The binder covers a patch on the fructose IIA component of a PTS system from Atopobiaceae. Here a loop bearing a methionine and two glycines leads into a helix with both hydrophobic and polar side chains. The binder, a helical miniprotein of 87 residues, meets this surface with its first two helices.

Target sequence: MVGCIITGHGDFAQGLMSALEMIAGPQNATQAVIFHEDEAATFGVRLTHAIDEAIEQFGSVLVCCDLMGGTPFNQAMLAAADKPVEIVTGCNLGMLLELTSSQSSASSAQELAQIAQDAGKESVAHISPSQISAHTDNQDTLDISDEGDGI

Starting binder: SDEEKELIKEMFDESGKNGAREIESGKKQIDDGDEEGKKKLEEIKDNYIEDLEKLYEIFKKKYPDFADELKKVLEQIKEKLEKALNN

This is the structural model for those sequences.
């Protein structure tokens, strides 16, 4: 089992955690660490504490950040020094859905990080409905009705 | 490795962009008479810059011949912050 921490600016981590739990149910190995501007002085300690506790509980941790170079990312880098911690950036819901299904079977945080990175990239696409409609008899047309437009 | 150096450079470049955005936002707040602007700039000075300095020292030890490129980014953020605080 690899632990997971979601972090980012404002309500980013809380919003993603809420959406993740709506789709995939309760998550007992994933938590959110929230960064608001009025908490800048305490955020580093809170994030470090969450990382260290997750290492004690799970043995290793994947930290999912909103973006590279922001305070959540920089503090995660500092807290991760010489620890079994991996970091991914550009966290999105597609990333989280895939990594949570793989958390118990992954052999390391590094393996889970690779799964998360690939899923996050694959979940981002540009869809042009007008181009698809204009090319309805084109063999390259995506079938939007079959792509799990569900929940 | 060269791949690690590229990633470290990207991390510092993104930090430079993010720092510049936050400094400019805080300066605009000060210009608009919003007292949160000064607080934002002081937090950048006390927390964000310190975080980057700690990261710089870690990466300088690992890649000492690469340190000058990272220091340029850090000094640019510091210089921008000093101008914003003094004006």
């Amino acid at each position: 089992m690899v632990g997971c921490i979601i972090t980012g600016h404002g309500d980013f981590a809380q919003g993603l955690m809420s959406a993740l739990e709506m789709i995939a149910g309760p998550q007992n190995a994933t938590q959110a660490v929230i960064f608001h501007e009025d908490e800048a002085a305490t955020f580093g300690v809170r994030l470090t504490h969450a990382i260290d506790e997750a290492i004690e509980q799970f043995g290793s941790v994947l930290v999912c950040c909103d973006l590279m170079g922001g305070t959540p990312f920089n503090q995660a880098m500092l807290a991760a020094a010489d620890k079994p911690v991996e970091i991914v950036t550009g966290c999105n819901l597609g990333m989280l859905l895939e990594l949570t299904s793989s958390q118990s079977s992954a052999s390391s945080a590094q393996e889970l990080a690779q799964i998360a990175q690939d899923a996050g990239k694959e979940s981002v696409a540009h869809i042009s409905p007008s181009q698809i409609s204009a090319h309805t008899d084109n063999q390259d047309t995506l079938d939007i009705s079959d792509e799990g437009d569900g929940i | 490795s060269d791949e690690e150096k590229e990633l470290i450079k990207e991390m510092f470049d993104e930090s430079g962009k993010n720092g510049a955005r936050e400094i400019e936002s805080g300066k605009k707040q000060i210009d608009d008479g919003d007292e949160e602007g000064k607080k934002k700039l002081e937090e950048i000075k006390d927390n964000y810059i310190e975080d980057l300095e700690k990261l710089y020292e870690i990466f300088k030890k690992k890649y000492p011949d690469f340190a000058d490129e990272l220091k340029k980014v850090l000094e640019q953020i510091k210089e921008k912050l000093e101008k914003a605080l003094n004006n």

All structures and outcomes here are computed predictions, untested by experiment. Each candidate is made from the best design so far, the incumbent, and compared with it.

## Candidate 1: L85F

Binder Leu85, in helix 3, has no lasting contact with the target. Suppose L85F is introduced. What happens to binding?

Result: It is predicted to improve, and L85F is carried forward. Phe85 makes no lasting contact either. Elsewhere, binder Ser15 and Tyr48 lose their hydrogen bonds to the backbone of target Gly69, and Tyr48 bonds to that of Gly70 instead. The effect may be indirect, but the contacts do not explain it.

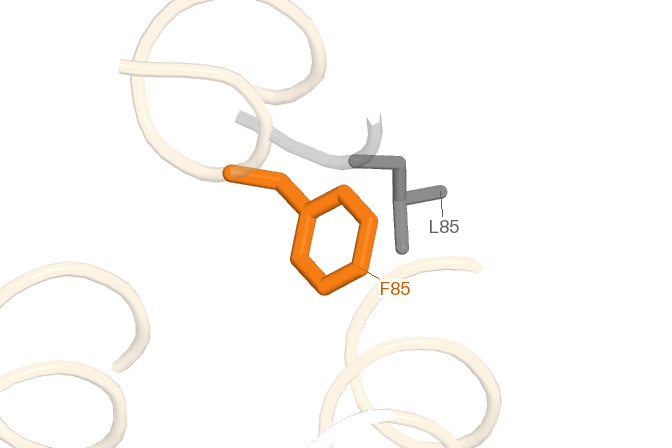
L85F with the old binder laid onto the new pose, the old side chain gray and the new orange; target residues, otherwise blue, are too distant to be drawn. Only one of the repeated predictions is pictured each time, with dashes for its possible hydrogen bonds; the text counts only contacts that most of the models share.

## Candidate 2: E22L

In the incumbent, Glu22 of helix 1 forms a hydrogen bond with target His9. Would swapping in E22L be an upgrade?

Result: No, a predicted downgrade. Leu22 only grazes target Glu37. Its hydrocarbon side chain cannot hydrogen-bond to histidine, which probably accounts for the loss.

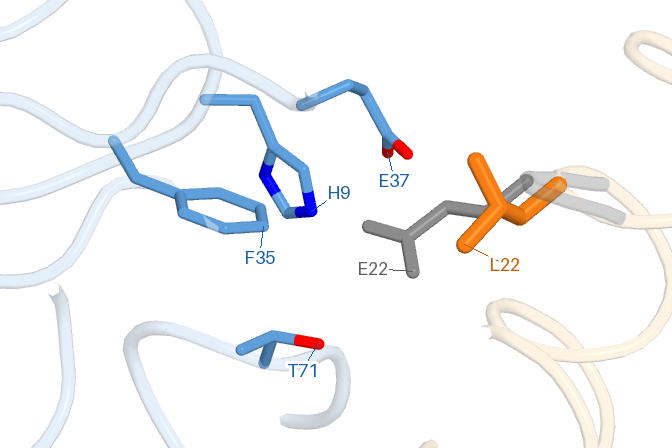
E22L beside target His9, Phe35, Glu37 and Thr71.

## Candidate 3: E14R

Binder Glu14, in helix 1, rests against target Met68. Is the E14R variant a tighter or a looser binder than the incumbent?

Result: Neither; predicted affinity is about the same, and the incumbent stays. Arg14 also lies against Met68. Both side chains have a hydrocarbon stem, so this contact may depend little on the charge at the tip.

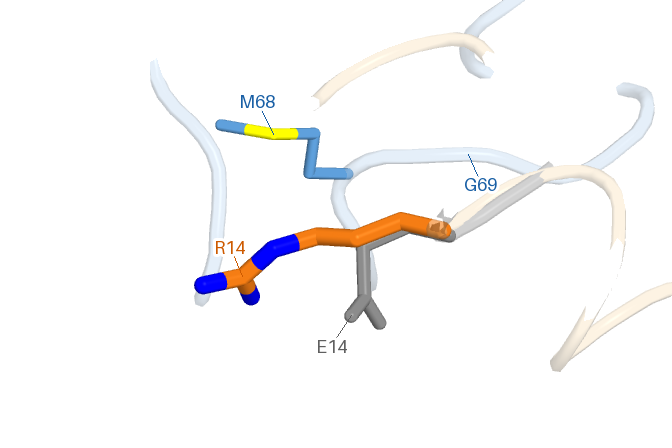
E14R with target Met68 and Gly69.

## Candidate 4: Y48S

Binder Tyr48, in helix 2, lies against target Gly70 and hydrogen-bonds to its backbone. Would Y48S improve on the incumbent?

Result: No, a predicted setback. Ser48 keeps no stable contact with the target, although binder Ser15 picks up a bond to the Gly70 backbone. Glycine leaves the backbone open for a broad ring to cover, and serine is probably too short to reach it from position 48.

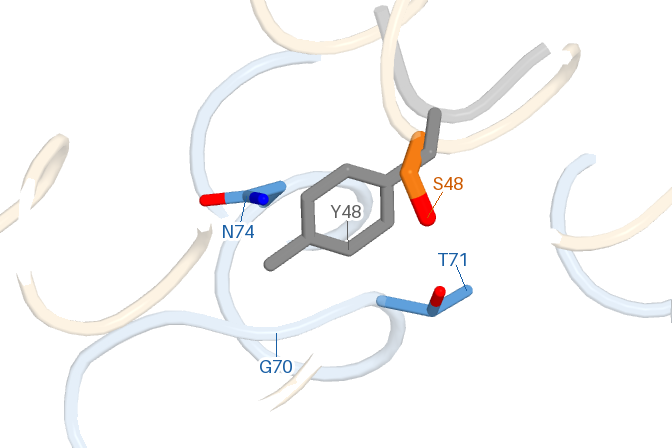
Y48S near target Gly70, Thr71 and Asn74.

## Candidate 5: K54W and L55E

In binder helix 2, Lys54 touches target Leu78, while Leu55 nestles against target Asn74, Met77 and Leu78. Suppose K54W and L55E are introduced together. What happens to binding?

Result: It is predicted to weaken greatly. Trp54 still meets Leu78, but Glu55 retains only Leu78, and binder Tyr48 loses its backbone hydrogen bond. Placing a charge against a largely hydrophobic surface is a plausible cause, though this pair does not separate the two effects.

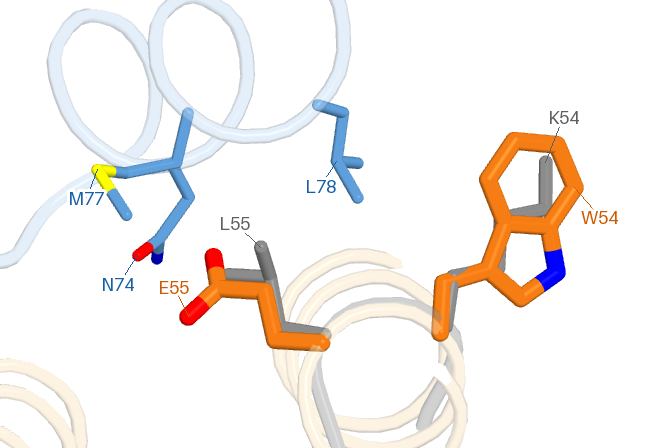
K54W and L55E with target Asn74, Met77 and Leu78.

## Candidate 6: M11Q and S15D

From binder helix 1, Met11 reaches target Met68, Phe73 and Met77, and Ser15 hydrogen-bonds to target Asn74. Would swapping in M11Q and S15D be an upgrade?

Result: No, a large predicted downgrade. Gln11 keeps Met68 and Phe73 but loses Met77. Asp15 preserves the Asn74 bond and sits against target Gly69, while binder Glu10 leaves Met68. An amide among hydrophobic groups and a carboxylate beside the loop could each be costly to strip of water, so either may be responsible.

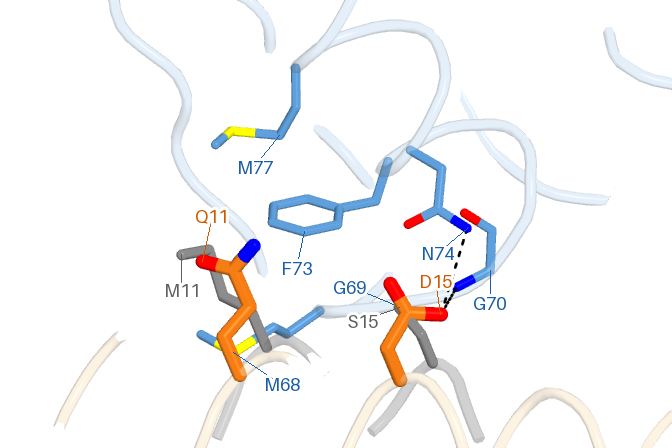
M11Q and S15D among target Met68, Gly69, Phe73, Asn74 and Met77.

## Candidate 7: E10K and E14A

Glu10 and Glu14 of binder helix 1 both lean on target Met68. Is a variant with E10K and E14A tighter or looser than the incumbent?

Result: Tighter, by prediction, and both substitutions join L85F in the incumbent. Lys10 and Ala14 still touch Met68. Binder Ser15 now settles against target Gly69 and bonds to its backbone, and binder Asp51 meets target Asn74, while binder Tyr48 loses its hold on target Gly70. A smaller side chain or less negative charge may let helix 1 sit better on the loop, but neither substitution can be credited alone.

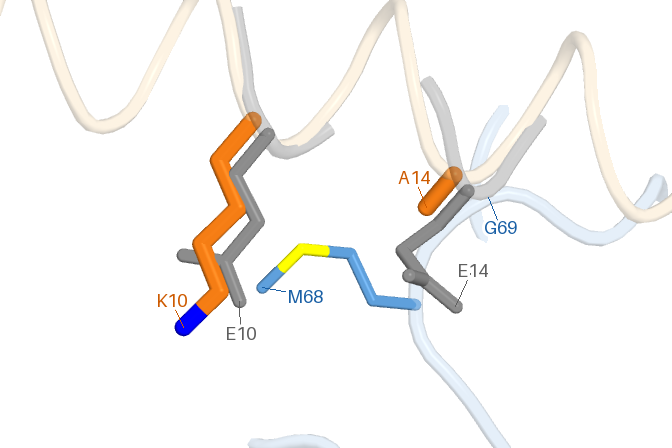
E10K and E14A beside target Met68 and Gly69.

## Candidate 8: Y48K

Binder Tyr48 now only skims target Gly69, Gly70, Thr71 and Asn74. Would trading the incumbent for the Y48K variant be an improvement?

Result: No, a major predicted setback. Lys48 gains a hydrogen bond to the Gly69 backbone, so the contacts alone do not explain the drop. Since serine also fares worse here, the ring may supply a shape, or a support within the binder, that neither replacement offers.

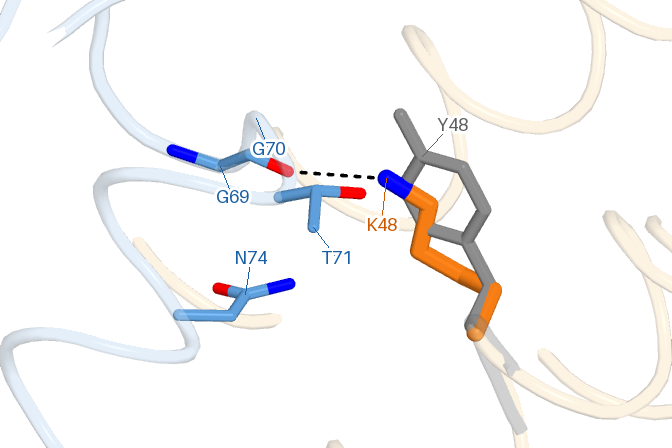
Y48K with target Gly69, Gly70, Thr71 and Asn74.

## Candidate 9: E3A and K54Q

Binder Glu3, early in helix 1, makes no persistent target contact, and binder Lys54 rests on target Leu78. Suppose E3A and K54Q are introduced. What happens to binding?

Result: Little change is predicted, and neither is kept. Ala3 remains out of contact, and Gln54 still meets Leu78. The stem of glutamine apparently serves about as well as that of lysine.

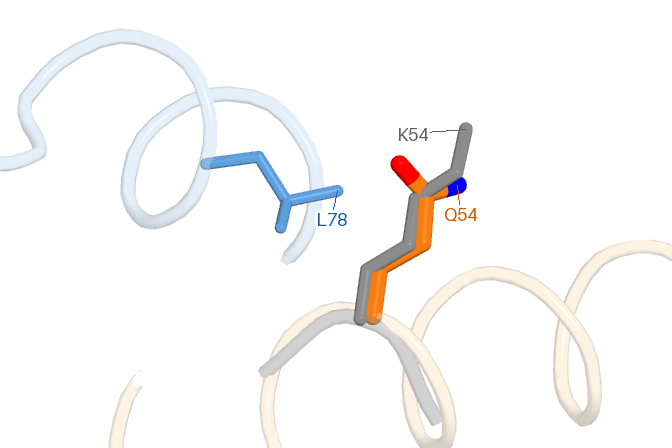
K54Q next to target Leu78.

## Candidate 10: L55D

Binder Leu55 fits against Asn74, Met77 and Leu78 on the target helix. Suppose L55D is swapped in. Is that an upgrade?

Result: No, a steep downgrade in predicted binding. Asp55 merely brushes Met77 and Leu78. Being short and charged, aspartate probably covers little of this hydrophobic surface and is better off surrounded by water.

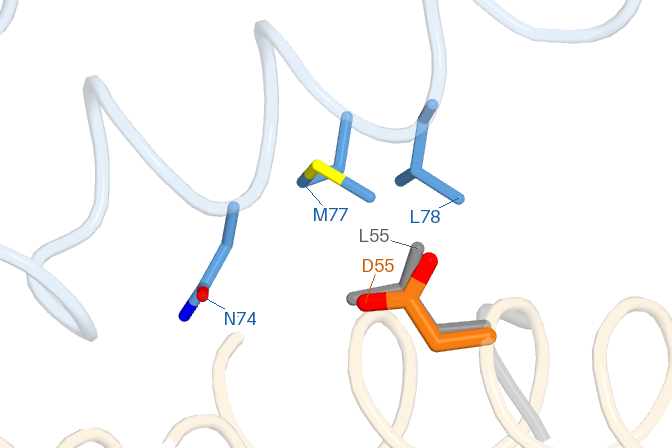
L55D facing target Asn74, Met77 and Leu78.

## Candidate 11: L55A

L55A replaces the same binder leucine, which contacts target Asn74, Met77 and Leu78, with a small uncharged residue. Is this variant tighter or looser than the incumbent?

Result: Much looser, as modelled. Ala55 has only a faint contact with Leu78. No charge is added this time, which suggests that losing leucine's hydrophobic bulk is damaging in itself.

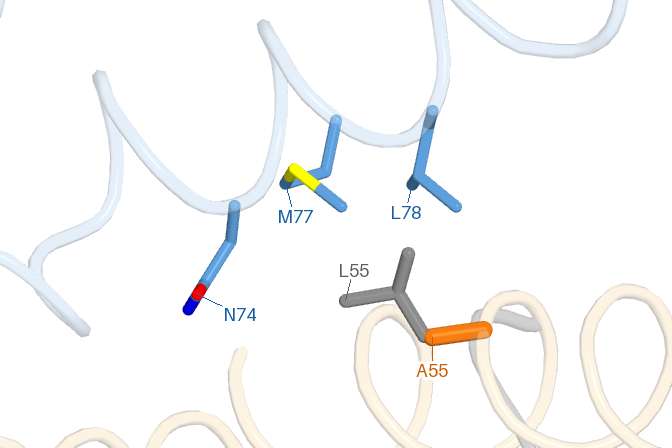
L55A with target Asn74, Met77 and Leu78.

## Candidate 12: M11L

Binder Met11 spans target Met68, Phe73 and Met77. Would M11L, which exchanges one hydrophobic side chain for another, improve on the incumbent?

Result: No, a computed setback. Leu11 retains only Phe73. Binder Lys10 also leaves Met68, and binder Ser15 loses its bond to target Gly69. New hydrogen bonds from binder Glu22 to target His9 and Thr71 do not make up the difference. Branched leucine probably lacks the reach and flexibility of methionine.

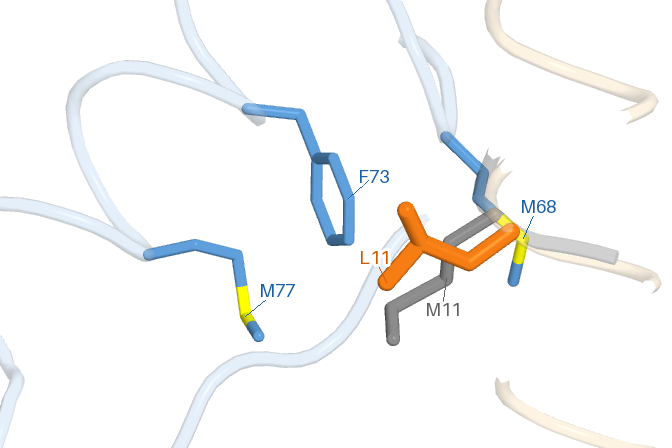
M11L among target Met68, Phe73 and Met77.

## Candidate 13: L55F

Suppose L55F puts an aromatic ring where binder Leu55 meets target Asn74, Met77 and Leu78. What happens to binding?

Result: It is expected to weaken. Phe55 touches the same residues, so the contacts give no clear reason. The loss is milder than with alanine or aspartate, suggesting that hydrophobic bulk helps but that leucine's shape fits better than a larger, flat ring.

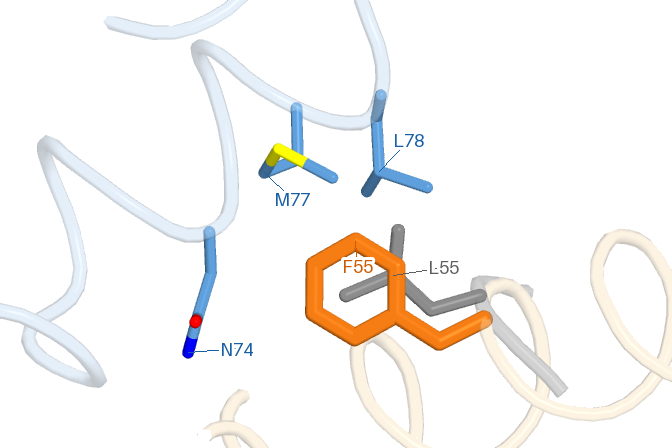
L55F beside target Asn74, Met77 and Leu78.

## Candidate 14: M11R and D51S

Binder Met11 contacts target Met68, Phe73 and Met77. Binder Asp51, in helix 2, lies against target Asn74 and Leu78 and hydrogen-bonds to Gln75. Would swapping in M11R and D51S be an upgrade?

Result: No, a predicted downgrade. Arg11 keeps Met68 and Phe73 but misses Met77, and Ser51 scarcely reaches the aspartate's partners. Binder Ser15 parts from target Gly69, while binder Glu22 engages target His9 and Gly70. Poorer hydrophobic coverage, the lost Gln75 bond, or both could explain the outcome.

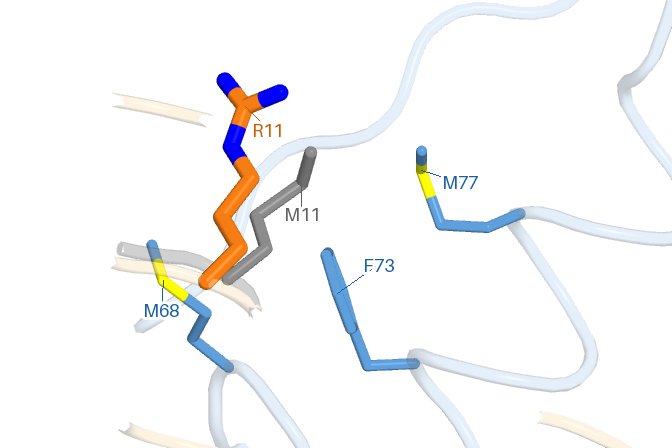
M11R with target Met68, Phe73 and Met77.

## Candidate 15: N18Q

Binder Asn18, in helix 1, hydrogen-bonds to the backbone of target Met68. Relative to the incumbent, is the N18Q variant tighter or looser?

Result: Tighter in the prediction, and N18Q is carried forward. Gln18 gives up that bond and rests against target Leu67, while binder Tyr48 returns to target Gly70. Glutamine's extra methylene probably provides the reach for a nonpolar contact, which can outweigh a hydrogen bond that must compete with water.

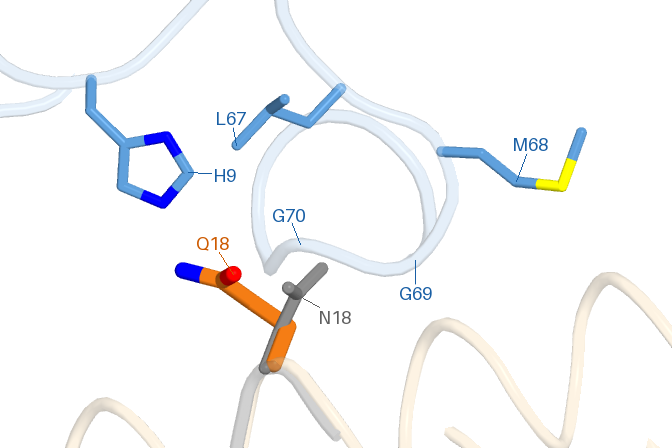
N18Q near target His9, Leu67, Met68, Gly69 and Gly70.

## Candidate 16: A14L

Binder Ala14 sits against target Met68. Would replacing the incumbent with the A14L variant be an improvement?

Result: No, a large predicted setback. Leu14 still touches Met68, and binder Leu7 and Phe59 gain contacts with target Met68 and Met77 respectively, but binder Ser15 comes away from target Gly69. Size alone is a doubtful explanation, since arginine matches the smaller glutamate here. Leucine's branching close to the helix may instead shift how the binder sits on the loop.

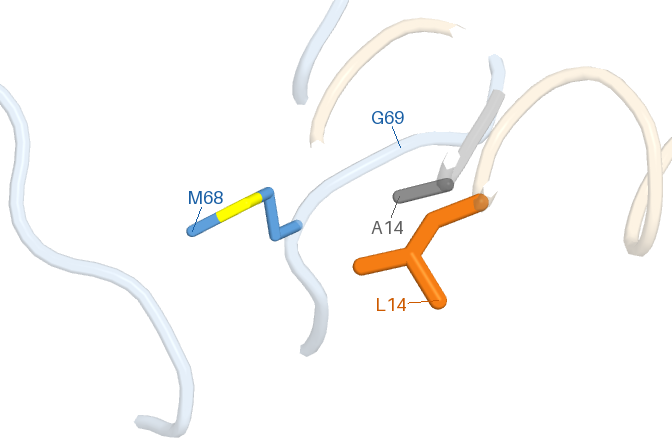
A14L with target Met68 and Gly69.

## Candidate 17: M11L and K62A

Binder Met11 lies across target Met68, Phe73 and Met77, while binder Lys62 just brushes target Asp82. Suppose M11L and K62A are introduced. What happens to binding?

Result: It is predicted to weaken, so the incumbent stays. Leu11 reaches Met68 and Phe73 but not Met77, Ala62 has no lasting target contact, and binder Tyr48 slips off target Gly70. M11L is the likelier cause, given its earlier setback alone, though K62A may contribute.

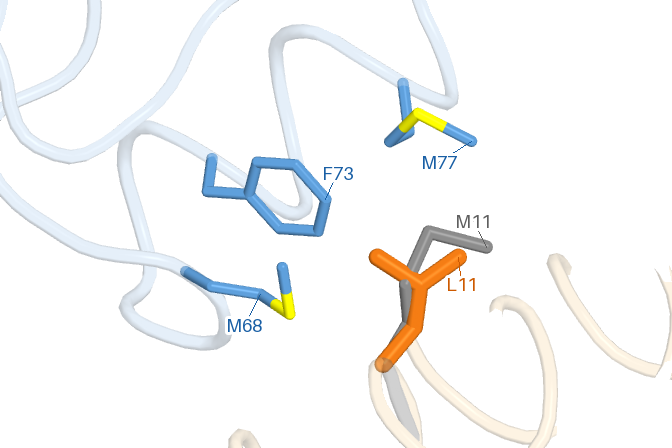
M11L beside target Met68, Phe73 and Met77.

## What the target wants

The best design is candidate 15, which carries E10K, E14A, N18Q and L85F. It is predicted to bind far better than the starting design, and its interface is modelled with confidence.

Final binder: SDEEKELIKKMFDASGKQGAREIESGKKQIDDGDEEGKKKLEEIKDNYIEDLEKLYEIFKKKYPDFADELKKVLEQIKEKLEKAFNN

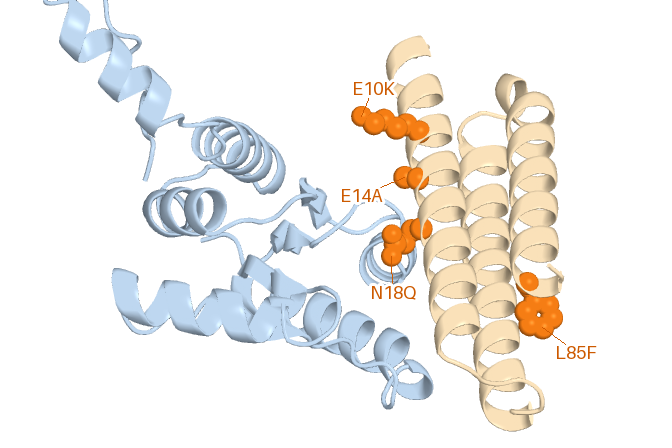
The whole final complex, with the target pale blue, the binder pale orange and the side chains that differ from the start as orange spheres.

The predictions favor an interface built around two hydrophobic binder residues. Position 11 suits a long, flexible methionine that spans target Met68, Phe73 and Met77; every replacement tried loses Met77. Position 55 suits leucine against target Asn74, Met77 and Leu78, with small or acidic residues doing much worse and phenylalanine also falling short.

Along the target loop, they favor binder Tyr48 over Gly70 and binder Gln18 against Leu67, with the binder pair Lys10 and Ala14 beside Met68. Hydrogen bonds run from binder Ser15 to target Gly69 and Asn74, from binder Glu22 to target His9, and from binder Asp51 to target Gln75, although Ser15 and Asp51 are never tested alone. Binder position 54 appears to accept lysine or glutamine, and Phe85 is favored without any lasting target contact.

In the binder, the predictions argue against leucine at 14 or 22, against trading the ring at 48 for serine or lysine, and against shortening the hydrophobic side chains at 11 and 55 or making them polar.